# Substitutions in a minibinder against an FkbM family methyltransferase

Target sequence: MWLTEALAATLRPGMVFADVGANLGYFTLLAADLVGSQGRVHAFEPNPPIAGRLRRSVQVNGFAERVSLHECGLSDV

Starting 68-residue minibinder: LRIVRRRRERERVGDGLLLRLTVRVSSGRIFVVTKIIPAEEEEEADEEFDVLEEVAEMLVEEAARARQ

Folding the sequences together gives this model.
Amino acid sequence: MWLTEALAATLRPGMVFADVGANLGYFTLLAADLVGSQGRVHAFEPNPPIAGRLRRSVQVNGFAERVSLHECGLSDV
Amino acid sequence: LRIVRRRRERERVGDGLLLRLTVRVSSGRIFVVTKIIPAEEEEEADEEFDVLEEVAEMLVEEAARARQ
């Protein structure tokens, strides 16, 4: 099963999604699109340079309002 | 808001193992928490799910405060 198909089969508008170890944010952005404006996405990426790139990707794709990026705010997660 | 149902799922995706925790709360809202780990680390999955459970509880608590 492809990962994009798994997410599309699972996520519906209004759901809350969390990607632990979001990396470059491909799944974060896909999830943001799937959960819609009534949903929420939390991306956890502790690596500062990677998190910075992810934050920019979120902004460029217009998802800043529905995506919360957590760099090291959740110590010991 | 209280968690009323939890489901842990594992799925092989390429060379990785997708861990997926699905949580339903008393309002009916669904939270999905995922992490991909290397497939050779499958014996670590239960410990990783404990971490995902903690993340889910935190997110549910945060959502509960936002409704006030």

The target was an FkbM family methyltransferase from Pseudomonadota, possibly a single domain of it. The binder's third strand paired with target Val16, Ala18 and Val20 through backbone hydrogen bonds. Its first two strands reached target Leu3 in a helix, while its own helix lay against target Val20, His42 and Phe44.

All structures and binding effects described here were computed, not measured. Each mutant was made from, and compared with, the best design up to that point, called the working design.

## E11I, D15R and F31Y

Together, these substitutions were predicted to favor binding. Binder Tyr31 rested on target Val16 as phenylalanine had, position 11 remained peripheral, and loop position 15 still made no lasting contact. Binder Arg20 gained a hydrogen bond to target Thr10, which may have helped. All three entered the working design.

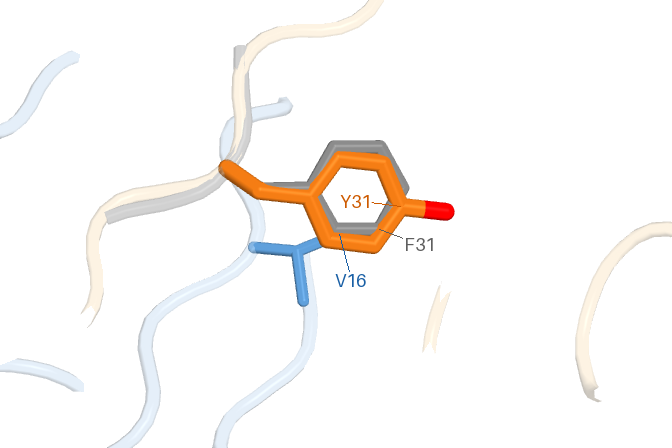
F31Y beside target Val16, with the old side chain gray, the new one orange and target residues blue. Here and below, any dashes link polar atoms that lie close in one sampled model; a bond that most other predictions lack is treated as absent in the text.

## T34I and I36V

Versus the working design, this mutant was predicted to bind far worse. Binder Ile34 kept threonine's contacts and added target Asp19 and Phe27. However, position 36 left target Leu3 for Phe27, and binder Arg20 lost its hydrogen bond to target Thr10. Those losses may have outweighed the added packing.

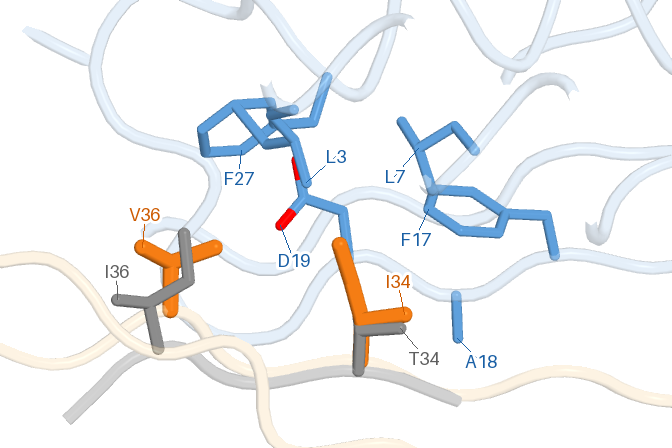
T34I and I36V with target Leu3, Phe17, Asp19 and Phe27.

## L52K and L59G

This mutant's modelled affinity sank far below the working design's. The binder's two helix leucines had covered target Val20 and His42, and without them no reliable complex emerged. Lysine brings charge to a nonpolar contact, while glycine removes the side chain and weakens helices, so either could have been responsible.

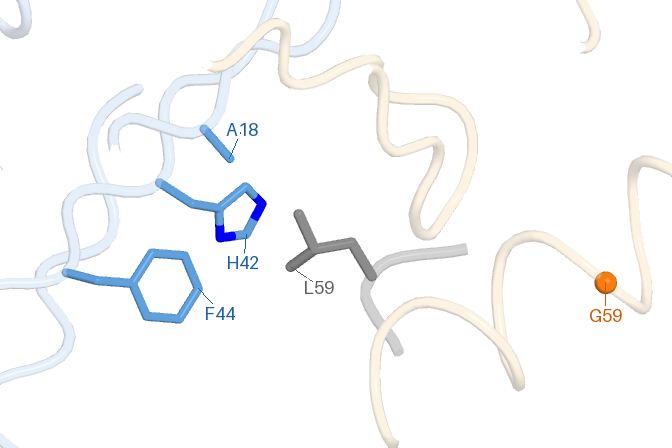
L59G laid onto the earlier design's pose, near target Ala18, His42 and Phe44.

## I36M and L59N

In the predictions, this form performed far worse than the working design and could not be placed with confidence. Binder Ile36 had touched target Leu3, and binder Leu59 target His42. Polar asparagine probably replaced leucine's packing poorly, although the flexible methionine may also have contributed.

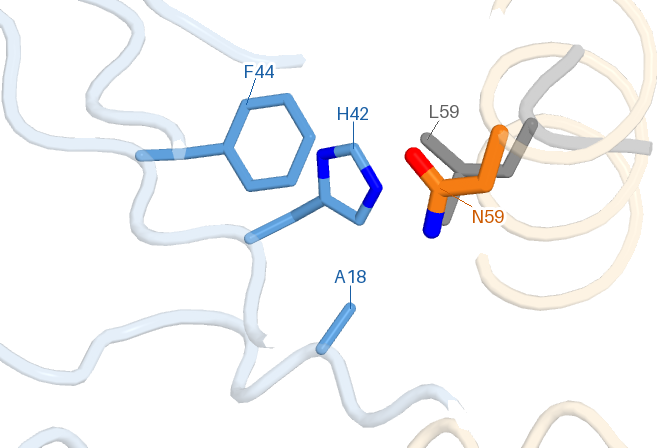
L59N near target Ala18, His42 and Phe44.

## G16L and T34I

This pair was computed to be favorable for binding. Binder Leu16 brushed target Leu3, where glycine had made no lasting contact. Binder Ile34 kept its backbone bonds and its packing on target Phe17, adding Asp19, while binder Ile36 reached target Phe27.

Isoleucine suits a strand and offers more nonpolar surface than threonine, a plausible advantage beside an aromatic ring. T34I's earlier setback evidently depended on context. Both substitutions were carried forward.

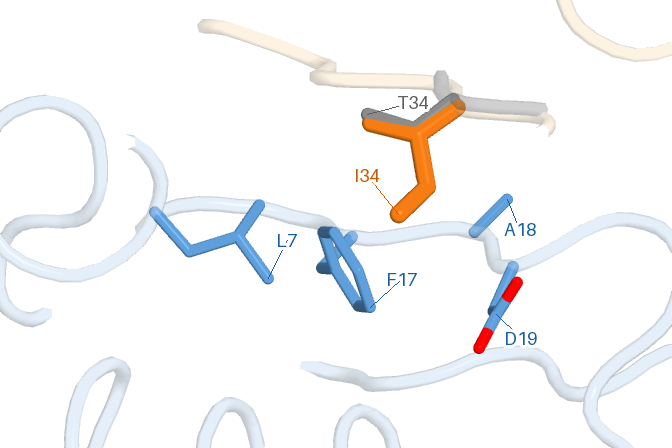
T34I among target Leu7, Phe17, Ala18 and Asp19.

## R29Q and L52I

This mutant was expected to bind about as well as the working design, which was retained. Binder Gln29 preserved arginine's hydrogen bond to the target's Gly14 backbone and its packing on Val16, losing only the bond to Gln38. Binder Ile52 still met target Val20, now joined by binder Val55. The charge at position 29 appeared dispensable.

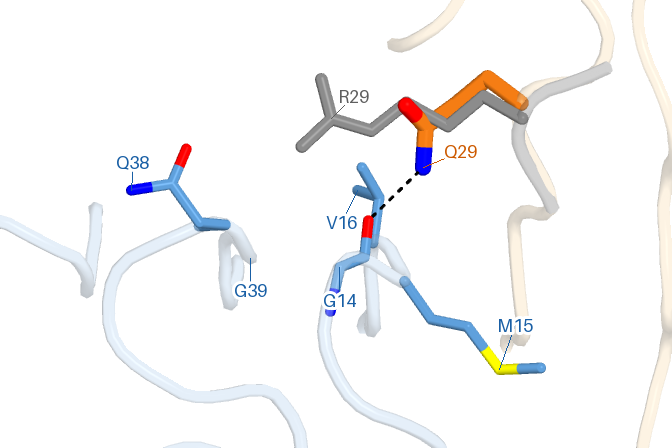
R29Q near target Gly14, Val16 and Gln38.

## I30V, L52W and L59Q

Predicted affinity fell far below that of the working design, and no dependable binding arrangement was found. The mutant shortened the binder side chain on target Met15, put a bulky ring where leucine had met target Val20, and made the contact with target His42 polar. Their separate costs could not be resolved.

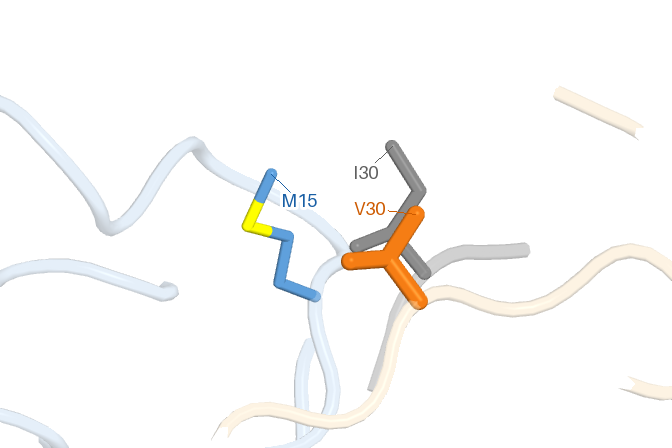
I30V beside target Met15.

## V13G and I36V

Against the target, this form was modelled to perform far worse than the working design, with its position left uncertain. Binder Val13 had packed on target Trp2 and Leu3, and binder Ile36 on target Phe27. Valine only trims isoleucine, whereas glycine removes a side chain and loosens a strand, making V13G the likelier cause.

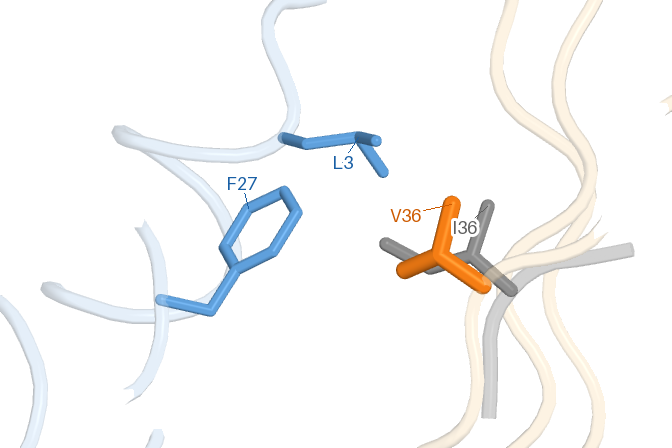
I36V near target Leu3 and Phe27.

## R20M and I36V

These substitutions were predicted to be favorable for binding, and both joined the working design. Binder Met20 gave up arginine's hydrogen bonds to target Ala6 and Thr10 but still packed on Thr10. Binder Val36 only grazed target Phe27, which binder Ile34 now contacted.

Methionine may have supplied packing without the cost of shielding a charge from water. The result also showed that neither valine at 36 nor losing the Thr10 bond was necessarily harmful.

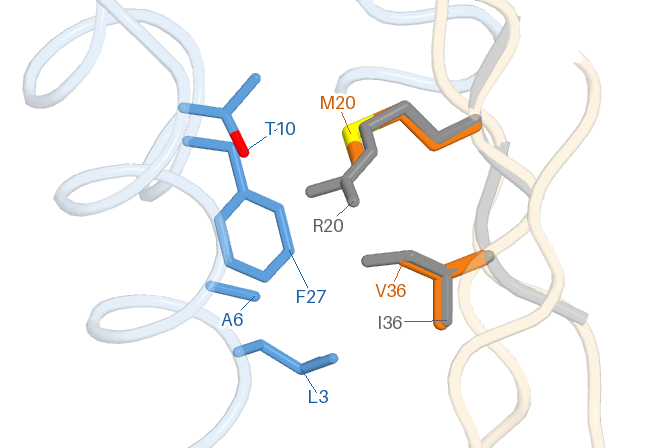
R20M and I36V with target Leu3, Ala6, Thr10 and Phe27.

## L16A and V51L

Versus the working design, this mutant was computed to bind about equally well and was not adopted. Binder Ala16 lost leucine's light touch on target Leu3, while binder Leu51 packed on target Leu74 as valine had. Both positions seemed to have some latitude.

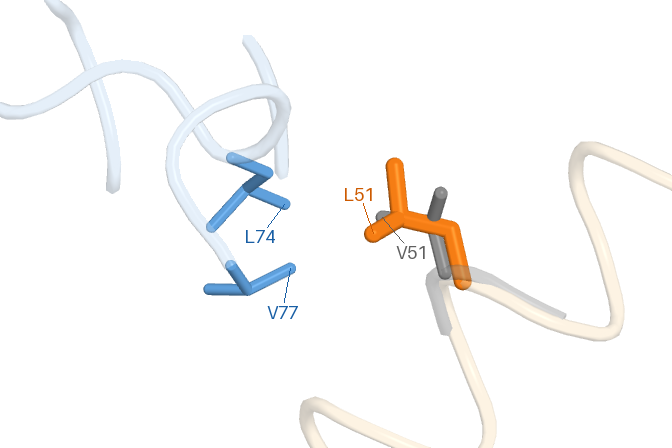
V51L near target Leu74 and Val77.

## V13S, R29M and L59F

Modelled affinity dropped far below the working design's. Binder Ser13 lost target Trp2 and Leu3, although binder Ile11 reached Leu3. Binder Met29 stayed on target Val16 but could not hydrogen-bond to Gly14. Binder Phe59 spread from target His42 onto Ala18 and Phe44, while binder Met58 lost Phe44. The ring may simply have displaced its neighbor, with little gained to offset the other losses.

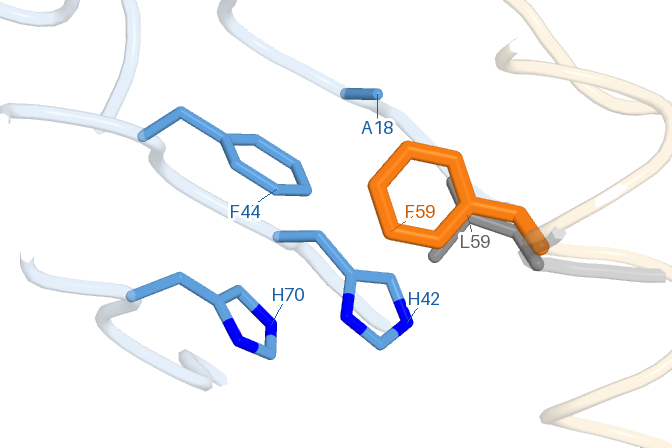
L59F among target Ala18, His42, Phe44 and His70.

## L16Y and V32T

This form's predicted performance was far worse than the working design's. Binder Tyr16 did not hold target Leu3. Binder Thr32 kept valine's backbone bonds but lost target Thr10, and binder Ile34 lost target Asp19. Threonine resembles valine in shape, so the likely problem was its hydroxyl sitting against nonpolar target Leu11 and Phe17, though L16Y may have shared the blame.

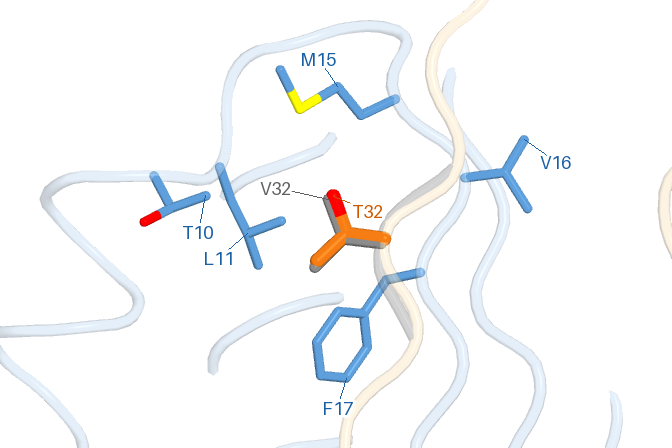
V32T among target Thr10, Leu11 and Phe17.

## L16F and L52E

This pair was predicted to be unfavorable for binding. Binder Phe16 lost the marginal contact with target Leu3, and binder Glu52 no longer packed on target Val20. Since losing the former had been tolerated with alanine, a charge beside the nonpolar valine was the more plausible cause.

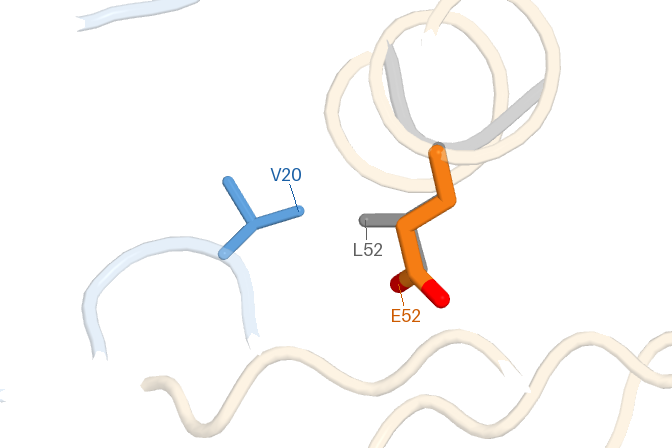
L52E near target Val20.

## L18H and L59Y

Compared with the working design, this mutant was expected to bind far worse, and it yielded no trustworthy placement. Binder Leu18 had packed on target Leu3, and binder Leu59 on target His42. Both replacements were rigid rings with polar atoms, and either may have fitted poorly.

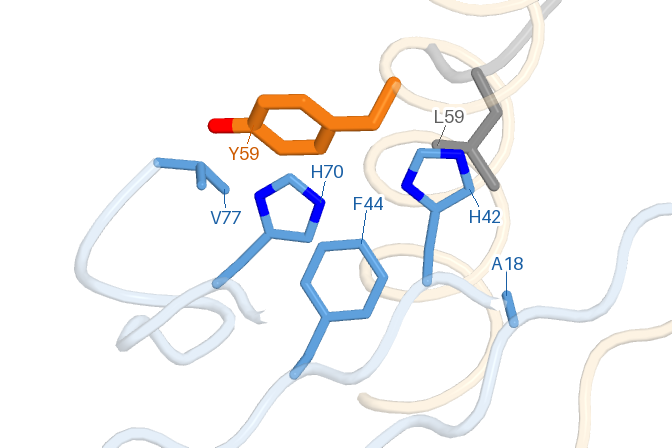
L59Y near target Ala18, His42 and Phe44.

## M20Y and K35Y

Computed affinity sank far below the working design's. Binder Tyr20 added a hydrogen bond to its packing on target Thr10, and binder Tyr35 reached target Leu74 as well as Val20. Meanwhile, binder Val13, Val32 and Ile34 lost target Leu3, Thr10 and Asp19, respectively. The large rings apparently made local gains at the expense of the wider fit.

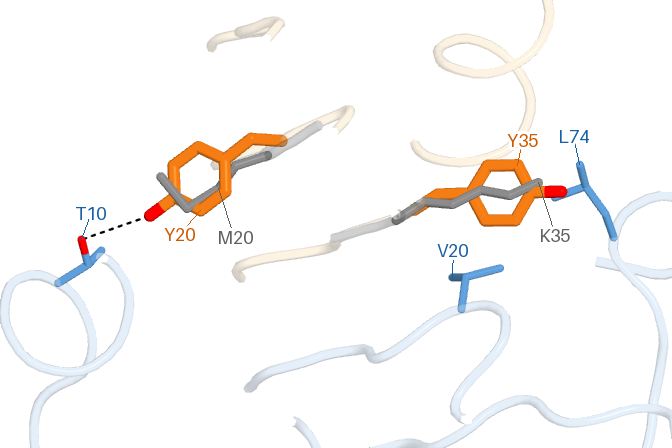
K35Y and M20Y with target Thr10, Val20 and Leu74.

## L52F and V55M

In the model, this form performed far worse than the working design. Binder Phe52 moved from target Val20 to Leu74. Binder Met55 also left Val20, keeping target Phe44 and adding Ala18 and Leu74. Binder Met58 lost target Phe44, and binder Val32 lost target Thr10. The extra bulk may have unseated the binder's helix.

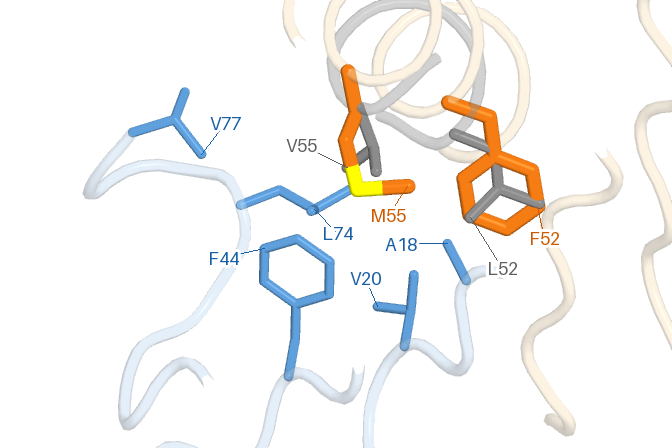
V55M and L52F among target Ala18, Val20, Phe44 and Leu74.

## L16A, R29Q and V32F

This combination was computed to be unfavorable for binding. Binder Ala16 lost target Leu3, while binder Gln29 kept its bond to target Gly14. Binder Phe32 added target Leu7 to valine's contacts, but binder Met20 lost target Thr10. Because L16A and R29Q had each appeared in neutral mutants, crowding by phenylalanine was the likeliest explanation.

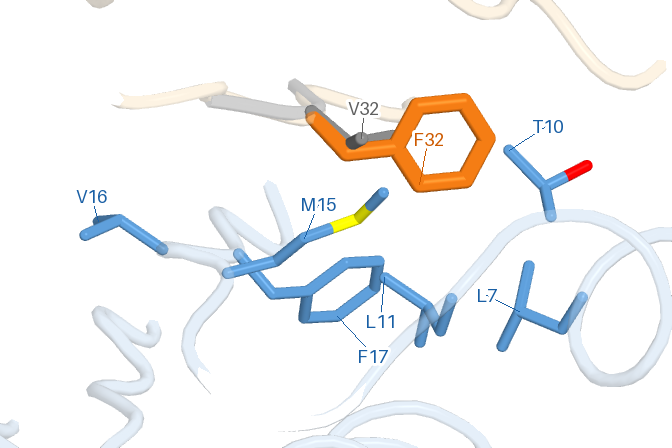
V32F among target Leu7, Thr10, Leu11 and Phe17.

## V32I and L52I

This mutant was predicted to bind about as well as the working design, which stayed unchanged. Binder Ile32 reproduced valine's contacts, consistent with their similar branched, nonpolar character. Binder Ile52 lost steady contact with target Val20 at no evident cost, suggesting that the contact itself was not essential.

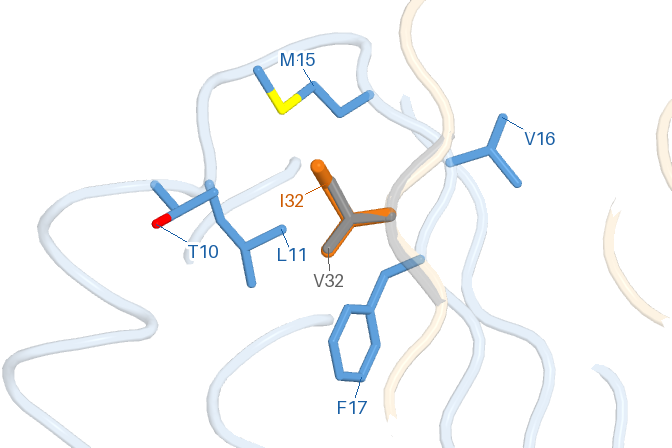
V32I among target Thr10, Leu11 and Phe17.

## The resulting design

The best design overall carried E11I, D15R, G16L, R20M, F31Y, T34I and I36V. It was predicted to bind far better than the starting minibinder, with a confidently modelled interface.

Final sequence: LRIVRRRRERIRVGRLLLLMLTVRVSSGRIYVVIKVIPAEEEEEADEEFDVLEEVAEMLVEEAARARQ

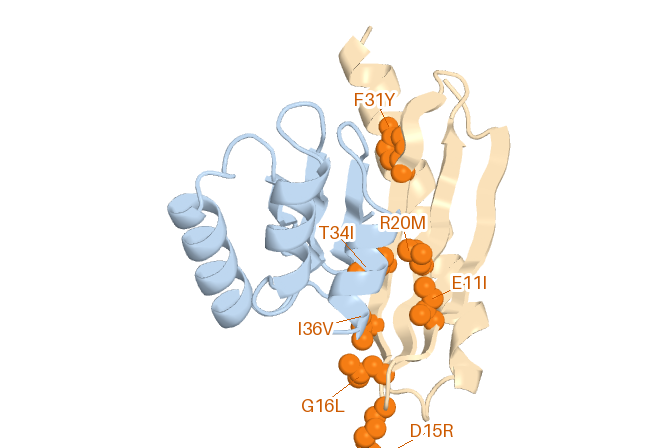
The whole final complex, with the target pale blue, the binder pale orange and side chains that differ from the start as orange spheres.

## What this target wants from a binder

The predictions favored a paired strand flanked by closely fitting nonpolar side chains, though substitutions always came in groups, so individual preferences remain inferences. Binder positions 30, 32 and 34 supplied the backbone bonds to target Val16, Ala18 and Val20. Valine or isoleucine suited position 32, and isoleucine was retained at 34, both against target Phe17. Arginine or glutamine at 29 could bond to target Gly14.

Against the target's first helix, the favored binder residues were Val13, Leu18 and Met20. On the binder's helix, they were leucine or isoleucine at 52, Val55, Met58 and Leu59, facing target Val20, His42 and Phe44. Every mutant that replaced binder Val13 or Leu59 was predicted to bind far worse.

The predictions argued against glycine or polar residues at binder positions 13 and 59, a hydroxyl at 32, charge at 52, and large rings at 32, 52, 59 or at 20 and 35 together. New contacts were a poor guide when they came at the expense of existing packing.